User: The target is a DUF448 domain-containing protein from Campylobacter.

Target sequence: MLKNTKKSIISRMHTPIRMCVLCKNRFKQNTLYRFRVEDNELCIYAKCGRSVYLCEACILKENHKWQKVLSRACKNMIKTSQQDLKERIFNDKS

Starting nanobody, numbered sequentially along the chain: EVQLVESGGGLVQPGGSLTLSCAASGFTVSSYFMAWYRQAPGKKRELVAGISSGGIPFYMDSVKGRFTISRDNAKNSVYLQMNSLRAEDTAVYYCARFEAYPPGGYMDVDSWGQGTLVTVSS

Reply: All structures here, and all verdicts on how a substitution affects binding, are computed rather than measured.

User: What happens with G104Y and M107F in the nanobody's CDR3?

Reply: The variant ranks worse than its parent, the starting design. There, G104 grazes target R34 and I44, while M107 lies against target Y33, I89 and F90 and shares a backbone hydrogen bond with I89. Two new rings may crowd the loop, but the variant cannot be placed reliably.

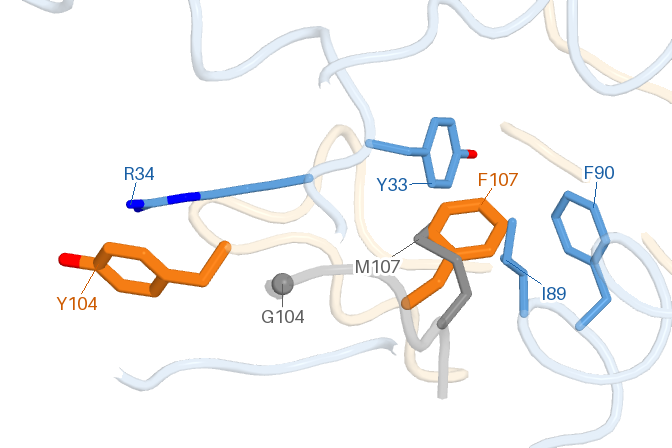
M107F and G104Y, with old side chains gray, new ones orange, and target Y33, R34, I89 and F90 blue. Here and below, any dashes link polar atoms that lie close in one sampled model; the text goes by what most predictions agree on, which may be fewer bonds.

User: And F33W in CDR1, with M107V?

Reply: This ranks lower, and its binding position is uncertain. The parent's F33 rests on target L60 and F90. Tryptophan may be too large there, or valine too short to cover methionine's contacts.

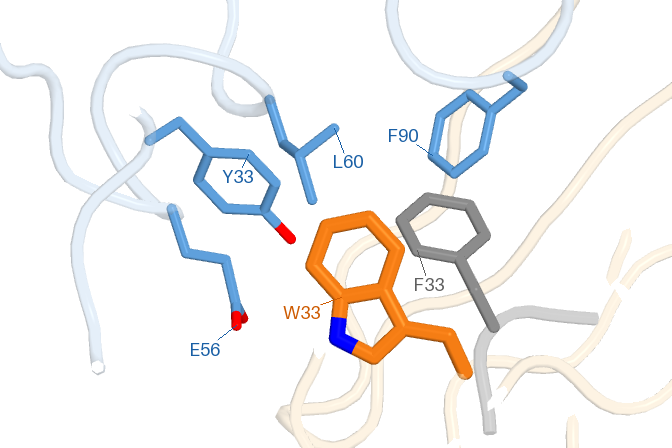
F33W beside target Y33, E56, L60 and F90.

User: How about G54K in CDR2 and P102A in CDR3?

Reply: The ranking is about level, so the parent stays. Like the glycine, K54 only brushes target E56, forming no salt bridge. A102 gives up proline's contact with target Y33, at no evident net cost.

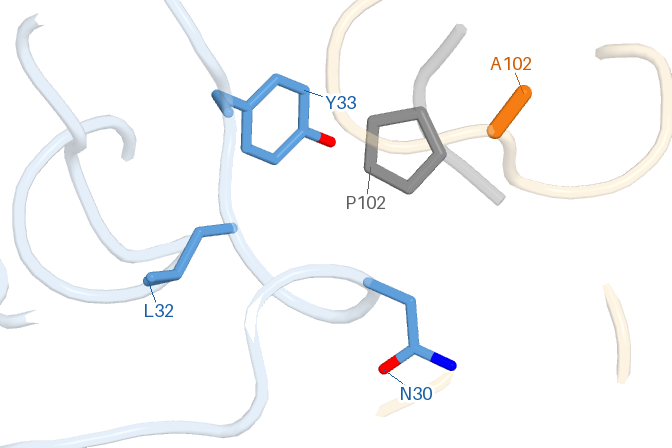
P102A near target N30, L32 and Y33.

User: What do I56W in CDR2 and Y101F in CDR3 do?

Reply: The modelled interface deteriorates. In the parent, I56 nestles against target E56, A57, L60 and K61, and Y101 meets target N30. Tryptophan's bulk or the missing hydroxyl could be responsible, but there is no dependable placement to inspect.

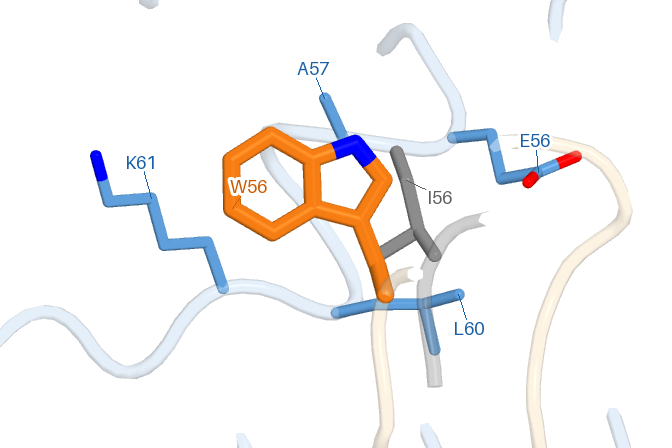
I56W with target E56, A57, L60 and K61.

User: What about S52D and Y59N, both in CDR2?

Reply: They rank far worse, leaving the binding position unresolved. S52 hydrogen-bonds to target E56 in the parent, whereas Y59 has no consistent partner. Aspartate would put one negative charge beside another, a plausible penalty, though losing the tyrosine may also matter.

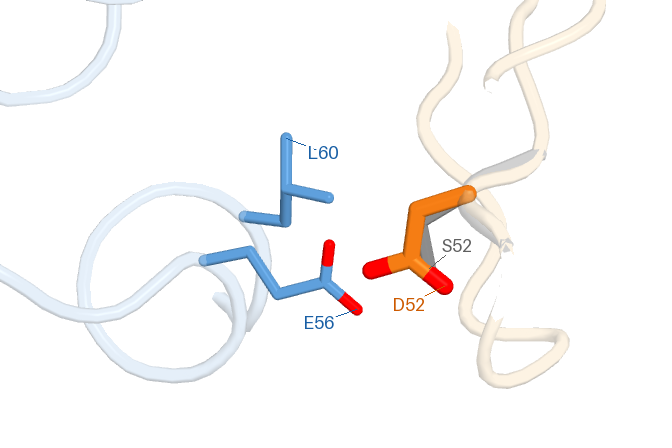
S52D overlaid on the parent's pose, near target E56 and L60.

User: How does S53R in CDR2 fare with M107P?

Reply: It ranks about the same, and neither substitution is kept. R53 turns a glancing contact with target E56 into a salt bridge. P107 retains target Y33 but loses I89 and F90. Elsewhere, binder L47 gains a hydrogen bond to target N91, binder Y106 trades target R88 for R34 and F35, and binder P102 leaves target Y33. Gains and losses may cancel.

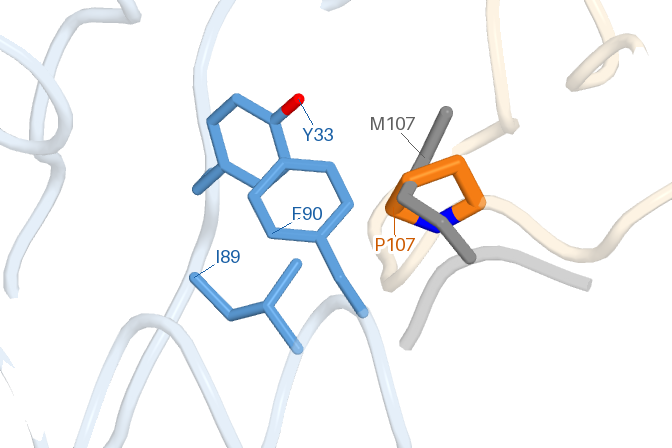
M107P beside target Y33, I89 and F90.

User: And the trial pairing S52L with I56V?

Reply: The modelled interface deteriorates sharply, and no reliable arrangement emerges. Leucine is larger than serine and cannot make its hydrogen bond to target E56, while valine offers less surface to the patch around target L60. Either could contribute.

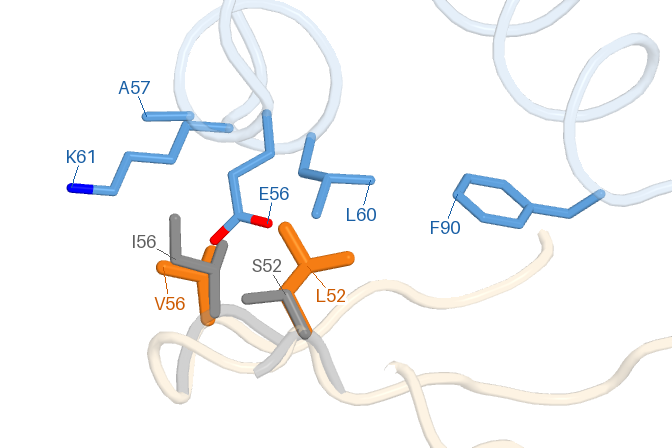
I56V and S52L overlaid on the parent's pose, with target E56, A57, L60, K61 and F90.

User: What comes of F98M and P102S in CDR3?

Reply: The pair ranks lower. The parent's F98 and P102 sit against target F90 and Y33, respectively. Replacing both rings with more flexible residues may loosen the fit to these aromatics, although the new contacts are uncertain.

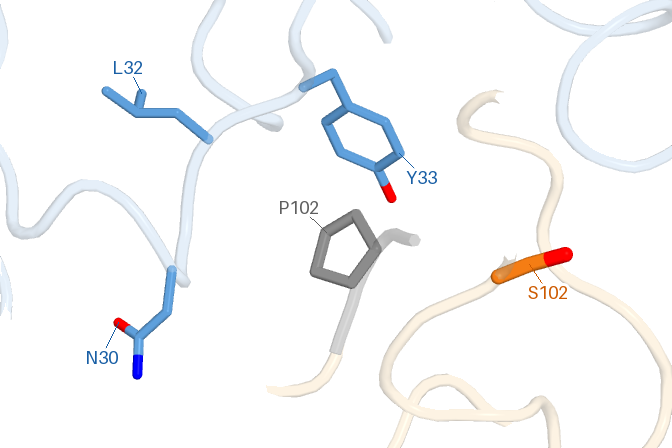
P102S overlaid on the parent's pose, near target N30, L32 and Y33.

User: What about F33L with the CDR3 substitution P103E?

Reply: The modelled interface improves, and this becomes the parent. L33 keeps target F90 but releases L60, and E103 reaches target K7, where proline had no lasting contact. Glutamate may suit that lysine's charge, though no salt bridge appears and neither substitution is tested alone. Binder S52 loses its hydrogen bond to target E56, so that bond seems dispensable, and binder Y106 leaves target R88.

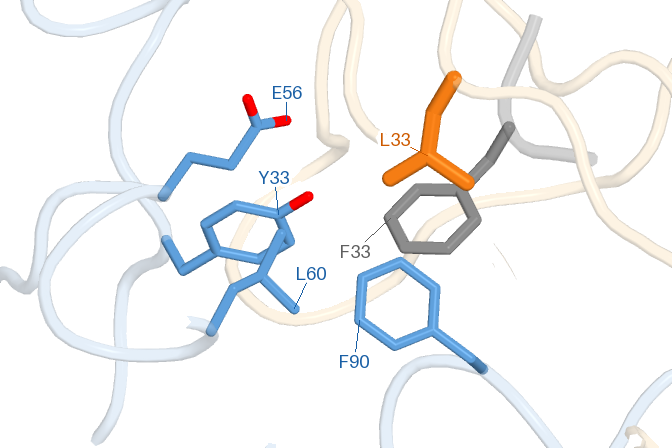
F33L with target Y33, E56, L60 and F90.

User: From there, what do S31N in CDR1 and G104F do?

Reply: They rank far lower. Binder position 31 has no regular partner either way. In this parent, G104 shares a backbone hydrogen bond with target R34, but F104 merely skims target I44 and Y45. The binder shifts: its P102 gains target N30, its Y101 loses target N30 and T31, and its M60 loses target E87. Glycine may permit a close backbone approach that phenylalanine prevents.

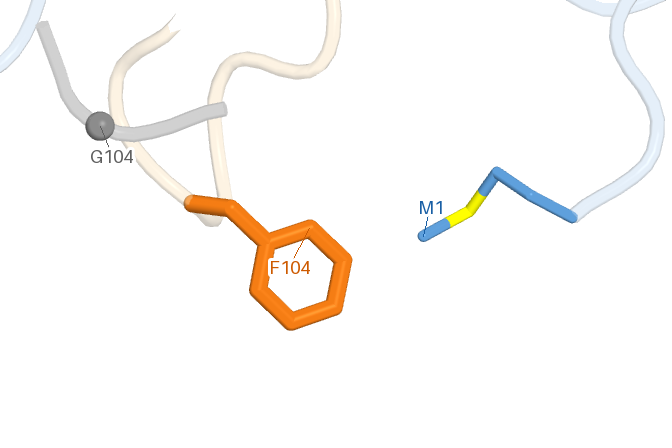
G104F with target M1, the parent overlaid on the new pose.

User: And A100I with P102F, in CDR3?

Reply: This variant ranks worse. Neither residue at binder position 100 engages the target steadily. F102 exchanges proline's packing against target T31 and Y33 for a backbone hydrogen bond with N30. Binder S52 regains target E56, but binder F58 and M107 lose target K86 and F90, respectively. The lost packing may outweigh the new bonds.

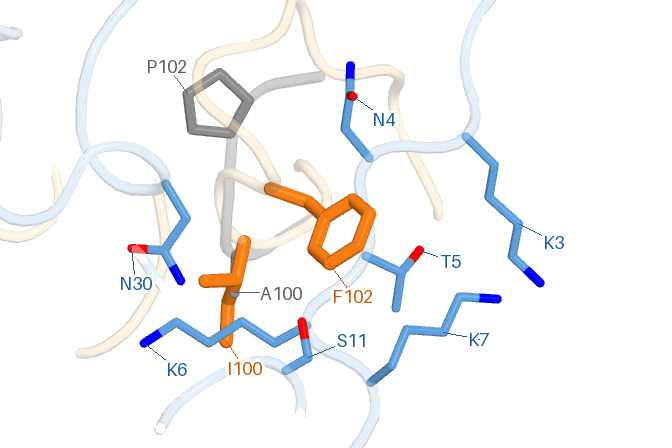
P102F and A100I with target K3 through K7, S11 and N30, the parent overlaid on the new pose.

User: How do E99Q and P102Q fare in the same loop?

Reply: The modelled interface deteriorates. Neutral Q99 forfeits the salt bridge to target K7. Q102 hydrogen-bonds to the backbone of target L32 instead of lying against T31 and Y33, apparently too little compensation.

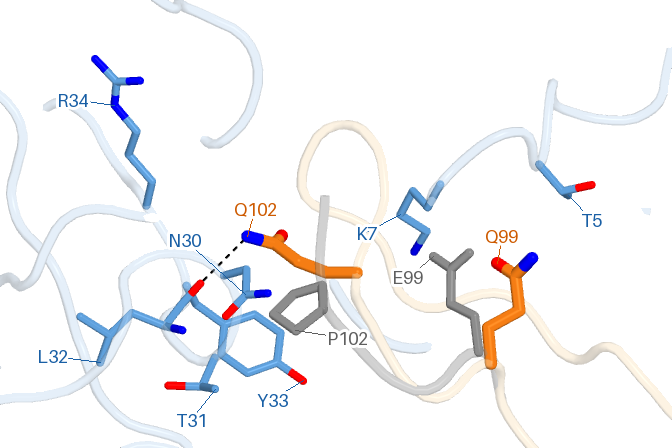
P102Q and E99Q near target T5, K7 and N30 through R34.

User: What if P102F comes with D108R, also in CDR3?

Reply: That ranks far worse. F102 keeps target Y33, but both it and binder Y101 lose target T31. D108's salt bridge with target K3 disappears, and arginine finds no stable partner. Charge reversal may explain the steeper fall than in the other P102F trial, but it is not isolated.

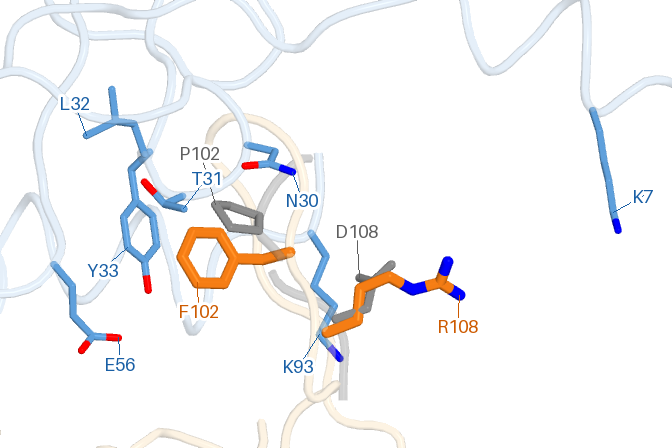
P102F and D108R with target K7, N30 through Y33, E56 and K93.

User: What about G104Y with nearby Y106L?

Reply: The modelled interface deteriorates greatly. Y104 loses the backbone bond to target R34 and only grazes I44 and Y45. L106 keeps target I44 but drops Y45, and binder Y101 and P102 lose contacts at target N30 and T31. Again, a ring in place of glycine may unseat the loop.

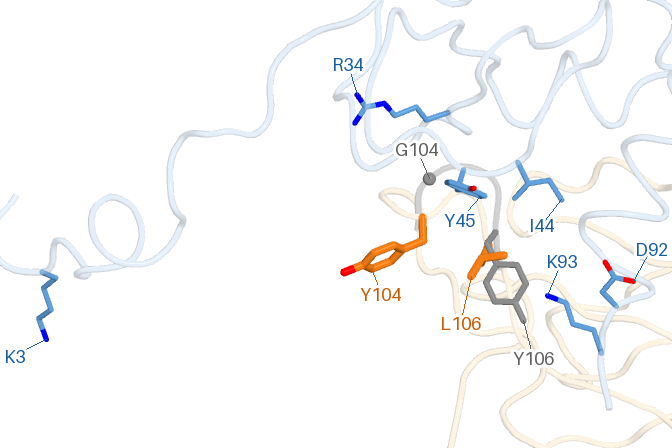
Y106L and G104Y with target K3, R34, I44, Y45, D92 and K93.

User: And M107I with V109I, in CDR3?

Reply: The pair ranks higher and is carried forward. I107 gives up target I89 but preserves contact with Y33 and F90 and the backbone hydrogen bond to K93. I109 settles against target K93, which valine scarcely reached, perhaps because its extra carbon meets lysine's nonpolar stem. Binder P102 gains target L32 and binder W112 gains target S94, although binder D61 approaches the like-charged target E87.

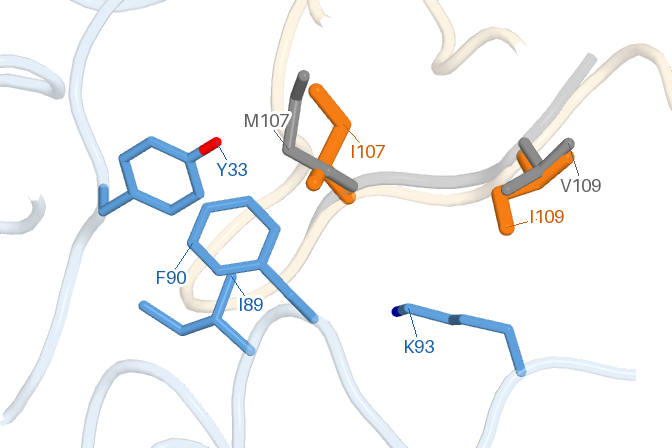
M107I and V109I beside target Y33, I89, F90 and K93.

User: What do L33I and P102L do to that parent?

Reply: The result ranks far lower. I33 still meets target F90, and L102 keeps target T31 and Y33 while losing L32. In the framework, binder K44 loses its salt bridge to target D92, and binder K64 nears the like-charged target K86. The small local changes do not readily explain so large a fall.

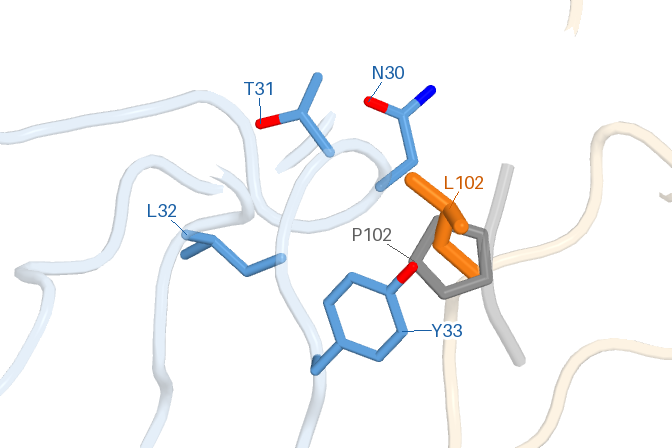
P102L near target N30, T31, L32 and Y33.

User: Which design is best overall, and what does this target want?

Reply: The best carries F33L, P103E, M107I and V109I. It ranks far better than the start, with a confidently predicted interface.

Its sequence: EVQLVESGGGLVQPGGSLTLSCAASGFTVSSYLMAWYRQAPGKKRELVAGISSGGIPFYMDSVKGRFTISRDNAKNSVYLQMNSLRAEDTAVYYCARFEAYPEGGYIDIDSWGQGTLVTVSS

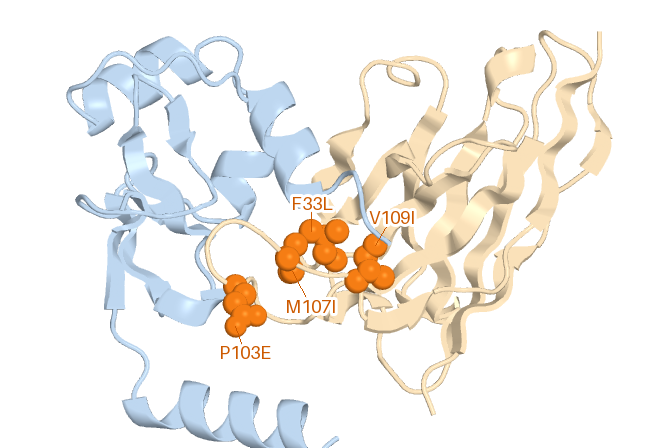
The final complex, target pale blue and binder pale orange, with side chains that differ from the start as orange spheres.

The predictions favor nonpolar cover for target F90, supplied by binder L33, L47, F58, F98 and I107, with binder I56 and F58 covering target L60. Medium-sized aliphatic side chains appear to suit binder positions 33, 56, 107 and 109.

Along target N30 to R34, they favor keeping binder Y101 and P102 for packing, and G104 and G105 for backbone hydrogen bonds. At the target's tail, binder K44 pairs with target D92 and binder D108 with target K93, a lysine also flanked by binder Y37, I109 and W112.

The predictions lean against aromatics at binder position 104, aspartate or leucine at 52, and removing the negative charge at 99 or 108. No trial replacing P102 ranks higher, and only the one with alanine holds level. Because every substitution comes paired with another, these preferences for individual positions remain inferences.